The target is the DUF2019 domain-containing protein from Cohnella faecalis.

Target sequence: MRVIGADTLELVQKQINDFIDAAIQHGECTEIGNSKLGNKFYKKIMMSSEVIKSSEKGKEVFLELMKHPNISVRLWSASFAYQNNPIEAEQVLQDIIGIKKSLVSFTAEITLNELKSGRLLM

Starting nanobody (VHH), numbered sequentially along the chain: QVQLVESGGGLVQPGGSLRLSCVDSRSIIADYIMNWYRQAPGKERELVAALAFNGATRYADSVKGRFTISRDNAKNTVYLQMRDLKPEDTAVYYCNLLDNNMLLLTPWGQGTQVTVSS

The two are predicted to dock like this:
Amino acid sequence: MRVIGADTLELVQKQINDFIDAAIQHGECTEIGNSKLGNKFYKKIMMSSEVIKSSEKGKEVFLELMKHPNISVRLWSASFAYQNNPIEAEQVLQDIIGIKKSLVSFTAEITLNELKSGRLLM
Amino acid sequence: QVQLVESGGGLVQPGGSLRLSCVDSRSIIADYIMNWYRQAPGKERELVAALAFNGATRYADSVKGRFTISRDNAKNTVYLQMRDLKPEDTAVYYCNLLDNNMLLLTPWGQGTQVTVSS
């Protein structure tokens, strides 16, 4: 049996913080087209999301992060939450789609279409 | 790995037109979002237009109604048709690709200069 203690909880919280930071910066890089830096943060998003997904409360983490004030954090969180909570995740993505003058909001429209079709699995 | 080459820029008078091209030496995958950005001297790079694989488009307010993004899959080319050009449109124009996972697939190329001047 794996022992769950303060170090494990602290590790998951660190990954949540890293996910939020990376999603914010990835969104900024996307808006200005900074591909080198954006791709670095994409990798951090994917790495942190794997730890969060494997944690006991991972699904709840993404549900809570769908309420974050930053649209990129909401977009990524909704994408990861879609399989288990499609109604809630779709509503968040629809709200983001309505935000004008943003490439991140434009990608929310495409992301939702791909999730609904089954071509994108998060 | 993906290399995009921008071309079609030049010097035009206000009210003139240009068509920019963005060519991939490999076949462009229909599942990508194609984007045009521009950067004026001393300013940050900004999104001008985006075209998704499903045909959806988005434009900066400053160019809406004057610029049209399109693609020709047979030629592996994305176009930016610019009409009614204004001095404010003077910039280096760049294209890139964004995949479904919001991964930017291409580094910036050298771009193509557009200068609108009397």

All structures and binding outcomes here are computed predictions, not measurements.

Design 1 carries p.Ile33Thr in the binder's CDR1, where isoleucine rests against target Phe106 and Ile110. Predicted binding shows a loss relative to the starting sequence, which remains the current lead. The variant has no reliable placement on the target, so its contacts cannot be read. Threonine is smaller and more polar, and probably covers this hydrophobic patch less well.

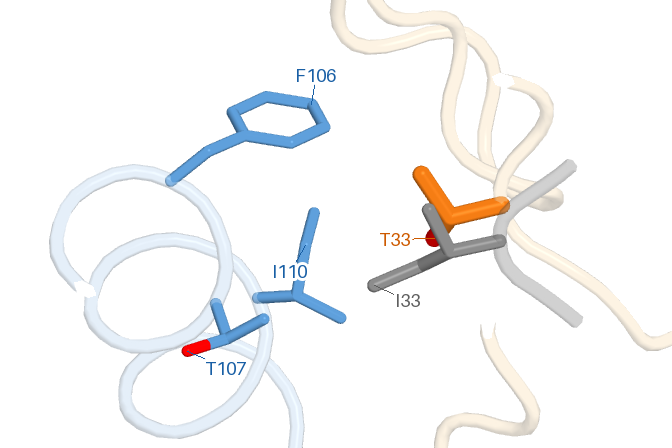
Close-up of p.Ile33Thr, with the old side chain gray, the new one orange, and target Phe106, Thr107 and Ile110 blue. These views use one predicted model apiece and draw its polar contacts as dashes; the text goes by what most predictions agree on, which may be fewer bonds.

Design 2 pairs p.Met102Gly with p.Leu104Arg in CDR3. Binder Met102 lies against target Leu75 and Trp76, and its backbone hydrogen-bonds to target His26. Binder Leu104 touches target Gly33 and Ser35, with a backbone hydrogen bond to target Asn39. Modelled target engagement is reduced relative to the current lead. Gly102 only grazes target His26 and Thr107, while Arg104 lies against target Tyr42. Binder Asn101 gains a backbone bond to target Thr111, and binder Phe53 leaves target Glu114. The loop seems to sit differently, but this pair alone cannot show which mutation is responsible.

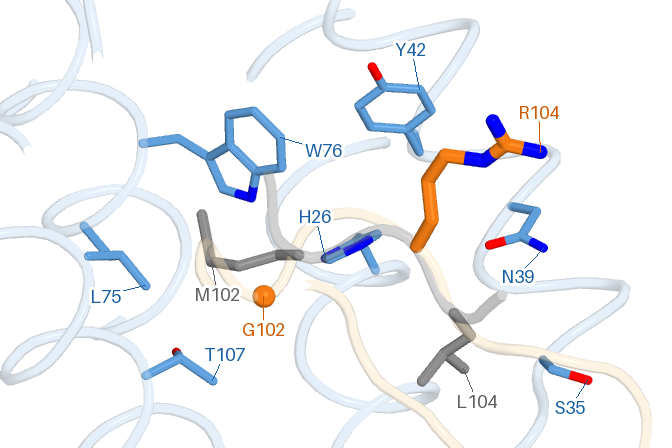
p.Met102Gly and p.Leu104Arg, with target His26, Ser35, Asn39, Tyr42, Leu75 and Trp76.

Design 3 makes p.Ala52Ile in CDR2, where the alanine methyl meets target Phe106 and Ile110. The variant is predicted to be a severely compromised binder. No dependable pose emerges. Isoleucine suits the patch chemically, so the likely problem is a lack of room.

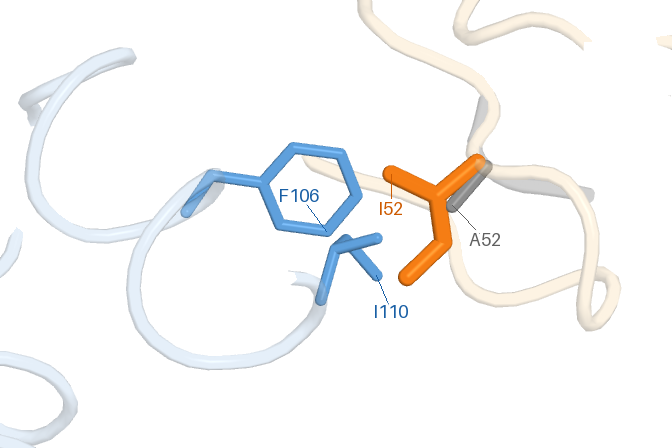
p.Ala52Ile laid onto the earlier design's pose, beside target Phe106 and Ile110.

Design 4 tests p.Leu104Pro, replacing the leucine that contacts target Gly33 and Ser35 and bonds through its backbone to target Asn39. Introducing it decreases predicted affinity. The complex is too uncertain to interpret. Proline lacks an amide hydrogen and restricts the backbone, either of which could disturb this stretch of CDR3.

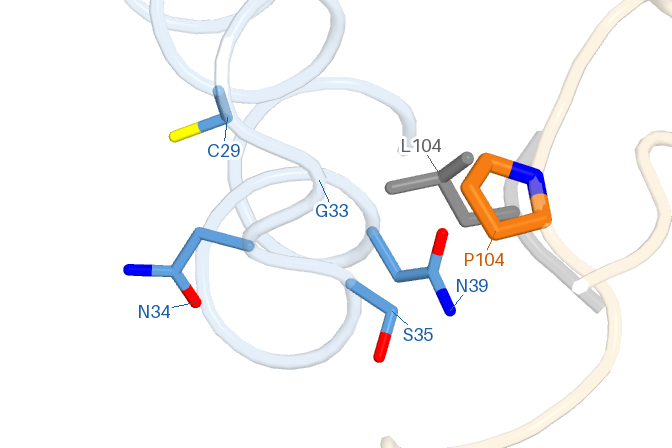
p.Leu104Pro superimposed on the earlier pose, with target Gly33, Ser35 and Asn39.

Design 5 carries p.Ala50Val, at a CDR2 alanine that sits against target Phe106. Computed binding shows a large loss relative to the current lead. The variant finds no convincing position on the target. Valine adds little bulk, which suggests a very tight fit against the target's aromatic ring.

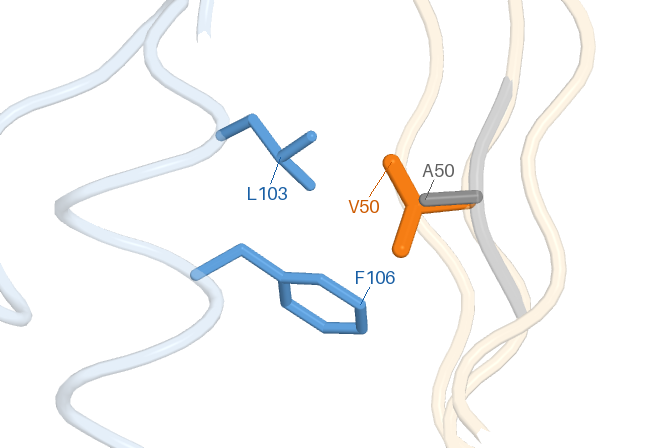
p.Ala50Val laid onto the earlier pose, with target Leu103 and Phe106.

Design 6 makes p.Met102Trp, at the methionine that touches target Leu75 and Trp76 and bonds through its backbone to target His26. Predicted engagement is comparable to that of the current lead, and the mutation is not kept. Tryptophan retains the backbone bond, contacts target Trp76, Thr107, Ile110 and Thr111, and hydrogen-bonds to that last threonine. The site apparently has room for a large ring, but the added contacts bring no net benefit.

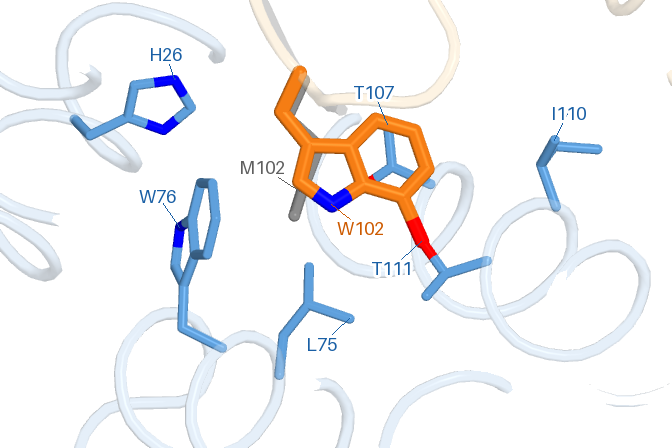
p.Met102Trp among target His26, Leu75, Trp76, Thr107, Ile110 and Thr111.

Design 7 tests p.Thr106Ser in CDR3, where the threonine backbone hydrogen-bonds to target Ser35. In the prediction, the variant binds about as well as the current lead, which stays unchanged. Serine makes the same bond, as is reasonable for a contact that does not involve the missing methyl group.

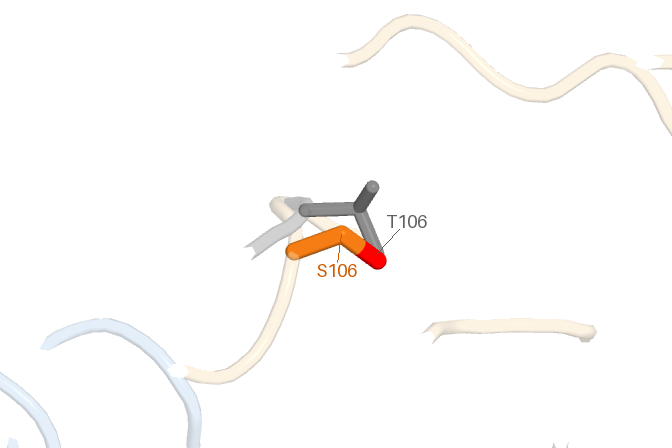
Close-up of p.Thr106Ser, with no target residue near enough to be drawn.

Design 8 places p.Ala52Tyr at the alanine facing target Phe106 and Ile110. The mutation sharply decreases modelled affinity. No trustworthy arrangement of the complex is found. As with isoleucine, the side chain probably exceeds the space between CDR2 and the target helix.

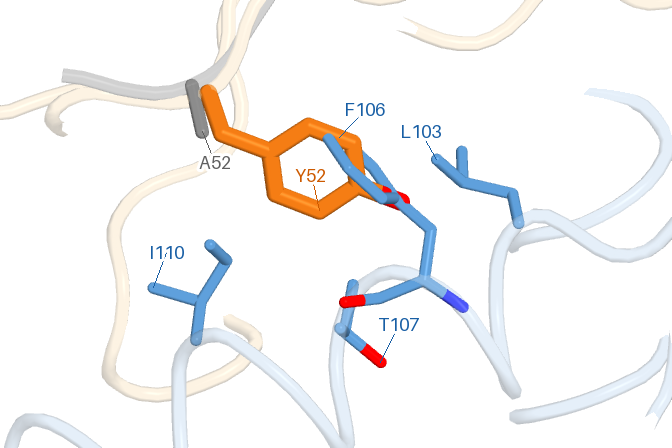
p.Ala52Tyr superimposed on the earlier pose, next to target Phe106 and Ile110.

Design 9 takes p.Leu104Arg alone, replacing the leucine beside target Gly33, Ser35 and Asn39. The result for predicted binding is a loss against the current lead. The binding geometry is unresolved, but a long, charged side chain plausibly suits this spot less well than a nonpolar one. Arginine alone could therefore account for the loss in design 2.

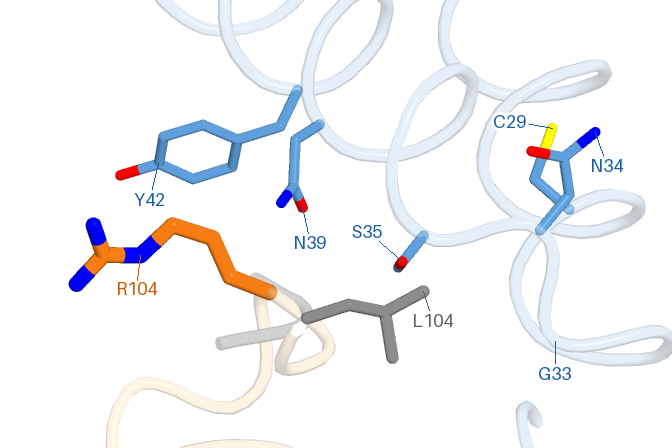
p.Leu104Arg, with target Gly33, Ser35, Asn39 and Tyr42.

Design 10 carries p.Ile33Tyr, at the CDR1 contact with target Phe106 and Ile110. Computed engagement is reduced relative to the current lead. The variant cannot be placed with confidence. Both a smaller and a larger hydroxyl-bearing residue fall short, suggesting that isoleucine's size and nonpolar surface suit the patch.

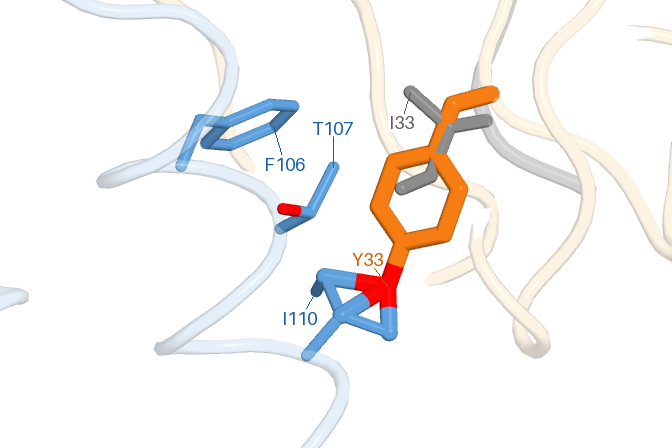
p.Ile33Tyr beside target Phe106, Thr107 and Ile110.

Design 11 makes p.Leu51Phe, at a CDR2 leucine that only brushes target Phe106. The variant is modelled as a weaker binder than the current lead. It has no reliable pose, and the original contact is too slight to explain the loss. A larger side chain might disturb the nanobody's own packing and shift its neighbors Ala50 and Ala52.

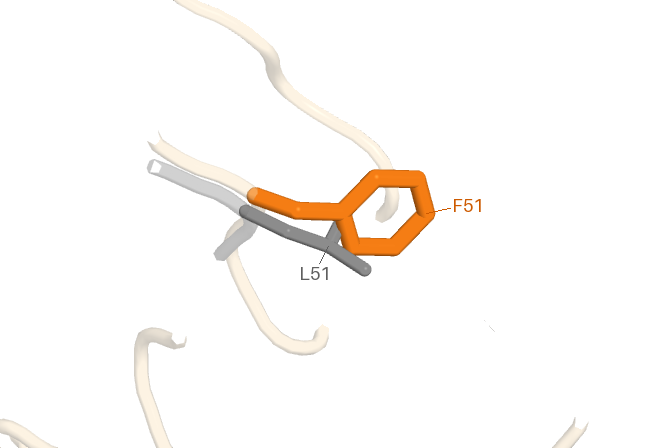
Close-up of p.Leu51Phe, with no target residue within drawing distance.

Design 12 tests p.Leu103Pro in CDR3, where the binder's leucine lies against target Asn39 and Tyr42. Introducing proline lowers the expected affinity. The pose is too uncertain to give new contacts. Proline may both shorten the reach toward the tyrosine and strain a segment whose flanking residues make backbone bonds to the target.

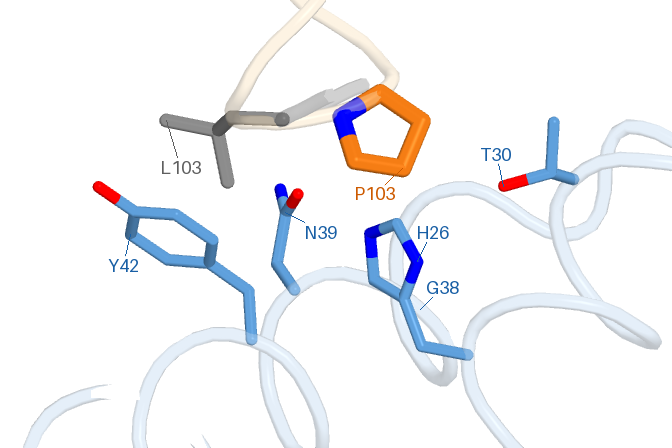
p.Leu103Pro, with target His26, Thr30, Gly38, Asn39 and Tyr42.

Design 13 carries p.Ala52Asp, again at the methyl group touching target Phe106 and Ile110. Predicted binding falls far below that of the current lead. No credible complex forms in the model. Burying a charge against hydrophobic residues is probably costly, but aliphatic, aromatic and acidic replacements all fare badly here, so their greater size is the simplest shared explanation.

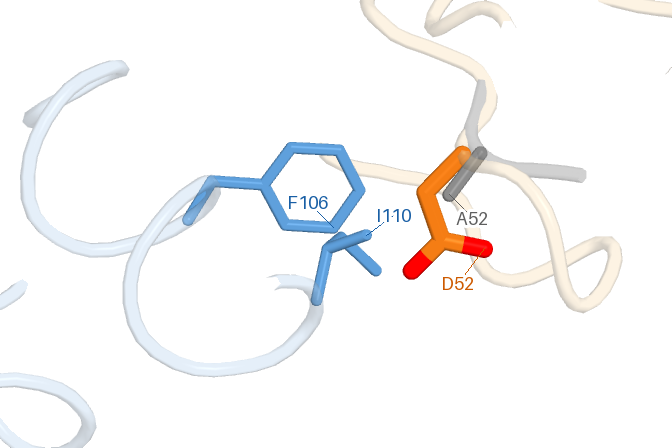
p.Ala52Asp laid onto the earlier pose, with target Phe106 and Ile110.

Design 14 combines p.Ala56Ser in CDR2 with p.Leu103Lys in CDR3. The alanine touches target Phe106, and the leucine touches target Asn39 and Tyr42. Modelled engagement improves, and the design becomes the current lead with both mutations. Each new residue keeps its predecessor's partners. Elsewhere, binder Arg45 meets target Ile32, and binder Asn96 and the backbone of binder Leu105 hydrogen-bond to target Ser35, while binder Asp61 loses its packing against target Lys101. Lysine's methylene chain can plausibly stand in for leucine. The gain may come from a small resettling of the interface, and neither mutation can be credited alone.

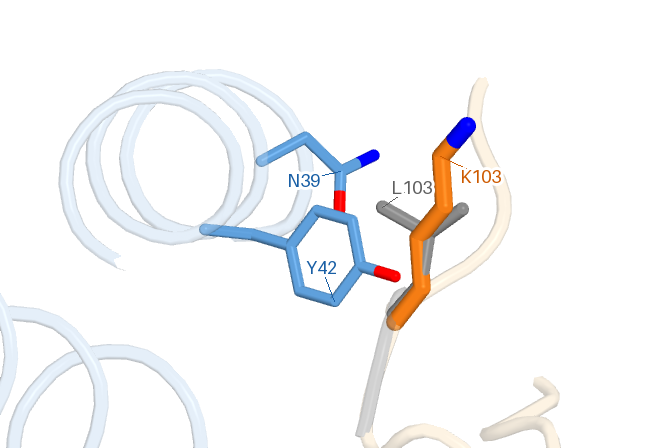
p.Leu103Lys beside target Asn39 and Tyr42.

Design 15 applies p.Met102Gly together with the reversion p.Lys103Leu. In the current lead, the methionine contacts target Leu75, Trp76 and Thr107 and bonds through its backbone to target His26; the lysine touches target Asn39 and Tyr42. The variant is predicted to be a poorer binder, and both mutations are dropped. Glycine keeps the backbone bond and leucine keeps the lysine's partners, but the bonds from binder Asn96 and Leu105 to target Ser35 disappear. Those bonds arrived with Lys103 and may depend on it, although the simultaneous glycine mutation leaves this uncertain.

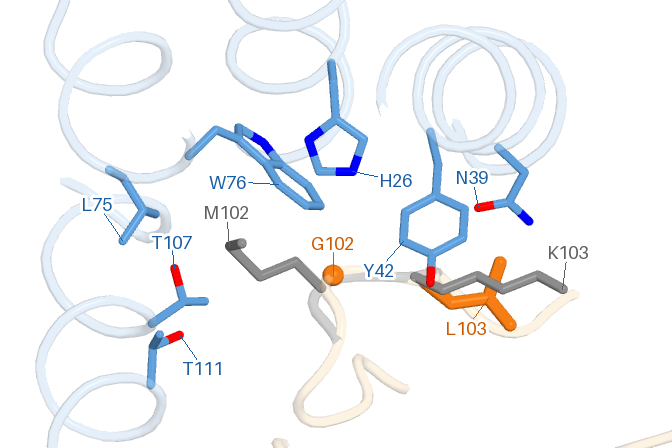
p.Met102Gly and p.Lys103Leu, with target His26, Asn39, Tyr42, Leu75, Trp76 and Thr107.

Design 16 makes p.Leu104Phe, at the leucine that rests on target Gly33 and Ser35 and has a backbone bond to target Asn39. The mutation increases predicted affinity and joins the current lead. Phenylalanine keeps the backbone bond and lies against target Thr30 and Ser35. Binder Asn101 gains a hydrogen bond to target Tyr42, and binder Asp61 and Asn100 settle against target Lys101 and Glu114, respectively. Binder Arg58 loses contact with target Lys100, as does binder Leu98 with target Thr107. A flat, nonpolar ring probably fills this site better than leucine, without arginine's charge or proline's backbone constraint.

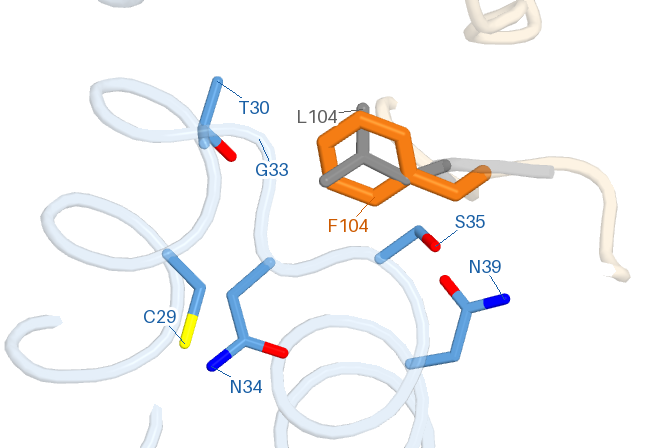
p.Leu104Phe among target Thr30, Gly33, Ser35 and Asn39.

Design 17 tests p.Thr106Asp, at a threonine that now makes only glancing contact with target Ser35 and Asn39. Computed binding shows a gain, and this design becomes the current lead. Aspartate hydrogen-bonds to target Asn39. Binder Arg58 regains its packing against target Lys100, while binder Asp61 loses its packing against target Lys101. The new bond may help, and so may a negative charge in the neighborhood of target Lys36, which neither threonine nor serine supplies. No salt bridge is seen there, so the charge explanation is tentative.

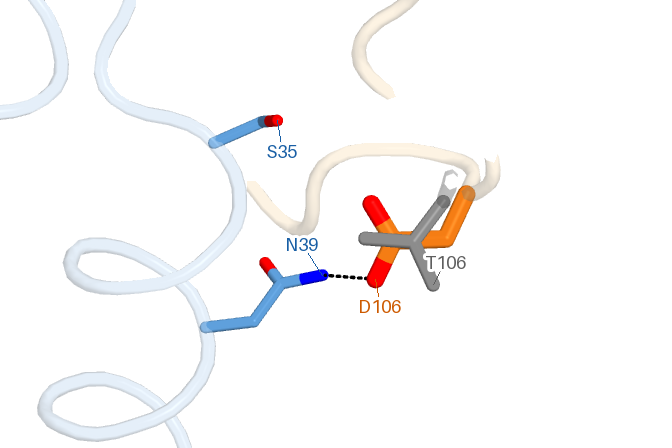
p.Thr106Asp beside target Ser35 and Asn39.

Design 18 carries p.Phe104Tyr, adding a hydroxyl to the residue that touches target Thr30 and Ser35 and bonds through its backbone to target Asn39. Predicted engagement is greatly reduced, so the current lead keeps phenylalanine. Tyrosine retains the contacts with target Ser35 and Asn39, but trades packing against target Thr30 for a hydrogen bond to its backbone. Binder Asp106 swaps its bond to target Asn39 for a backbone bond to target Ser35. Binder Trp108 replaces binder Arg45 as the partner of target Gly33, and binder Arg58 loses its packing against target Lys100. Accommodating the hydroxyl may displace the surrounding interface, though these exchanges do not fully explain so large a loss.

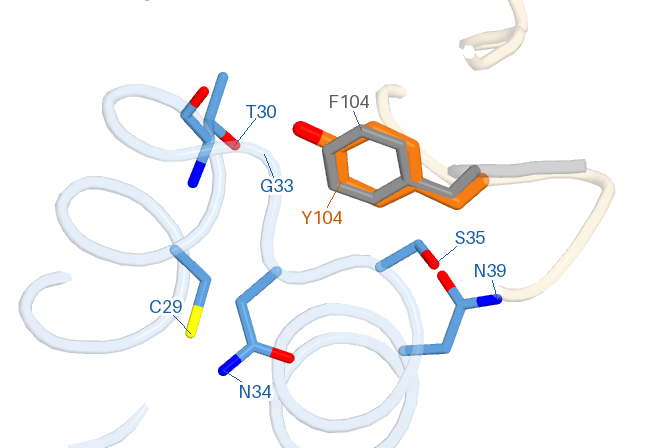
p.Phe104Tyr among target Thr30, Gly33, Ser35 and Asn39.

Design 19 takes p.Met102Gly alone, removing a side chain that contacts target His26, Leu75, Trp76 and Thr107. The variant is modelled as roughly equivalent in binding to the current lead, which keeps methionine. Glycine preserves the backbone bond to target His26. Binder Asn100 gains a backbone bond to target Thr111 and binder Phe104 touches target Gly33, while binder Asp106 loses its bond to target Asn39. The methionine side chain thus seems dispensable here. This points toward the accompanying mutations as the cause of the losses in designs 2 and 15, although the backgrounds differ.

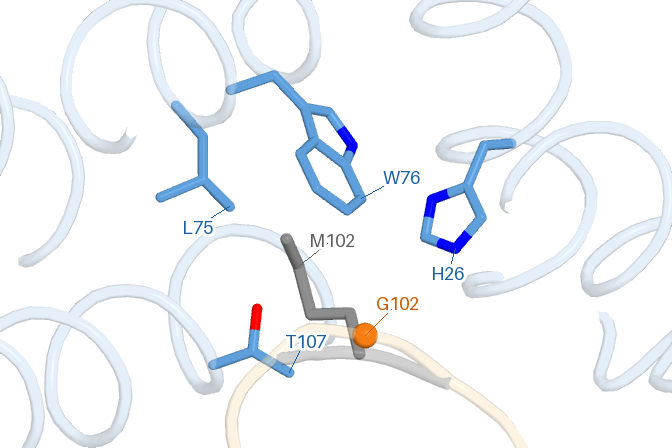
p.Met102Gly, with target His26, Leu75, Trp76 and Thr107.

The best overall is design 17, which carries p.Ala56Ser, p.Leu103Lys, p.Leu104Phe and p.Thr106Asp. It is predicted to bind far better than the starting nanobody, and its interface is modelled with confidence.

Its sequence: QVQLVESGGGLVQPGGSLRLSCVDSRSIIADYIMNWYRQAPGKERELVAALAFNGSTRYADSVKGRFTISRDNAKNTVYLQMRDLKPEDTAVYYCNLLDNNMKFLDPWGQGTQVTVSS

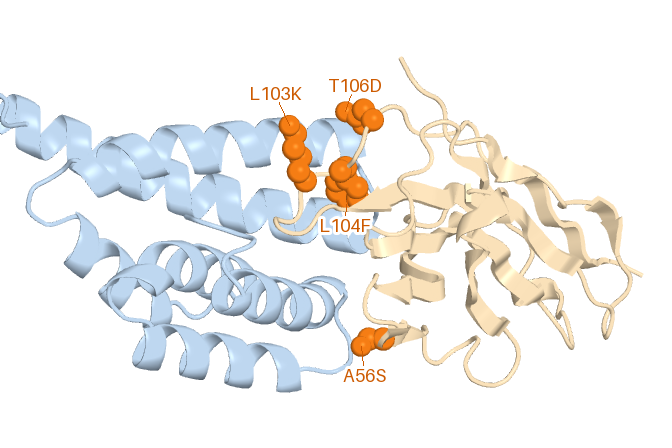
The whole final complex, with the target pale blue, the binder pale orange, and side chains that differ from the start as orange spheres.

The predictions favor a binder that fits closely over the hydrophobic helix face formed by target Phe106 and Ile110. That means isoleucine at binder position 33 and alanine at 50 and 52, with leucine retained between them. Around this patch, binder Phe53 and Asn100 meet target Glu114, binder Arg58 hydrogen-bonds to target Ser105 and the preceding loop, and binder Asp61 forms a salt bridge with target Lys101. The binder's framework residues Tyr37 and Arg45 hold target Ile32 and Gly33. These supporting positions are not mutated here, so their importance is inferred from contacts alone.

In CDR3, the predictions favor backbone hydrogen bonds to target His26 and Asn39, a nonpolar aromatic ring at binder position 104, and aspartate at 106. Lysine at binder position 103, against target Tyr42, is favored in combination with serine at binder position 56. Binder position 102 is permissive despite its extensive contacts, with tryptophan and glycine each about matching methionine when tested alone. The changes to avoid in the binder are added bulk at 50 or 52, phenylalanine at 51, threonine or tyrosine at 33, proline at 103 or 104, and arginine or tyrosine at 104.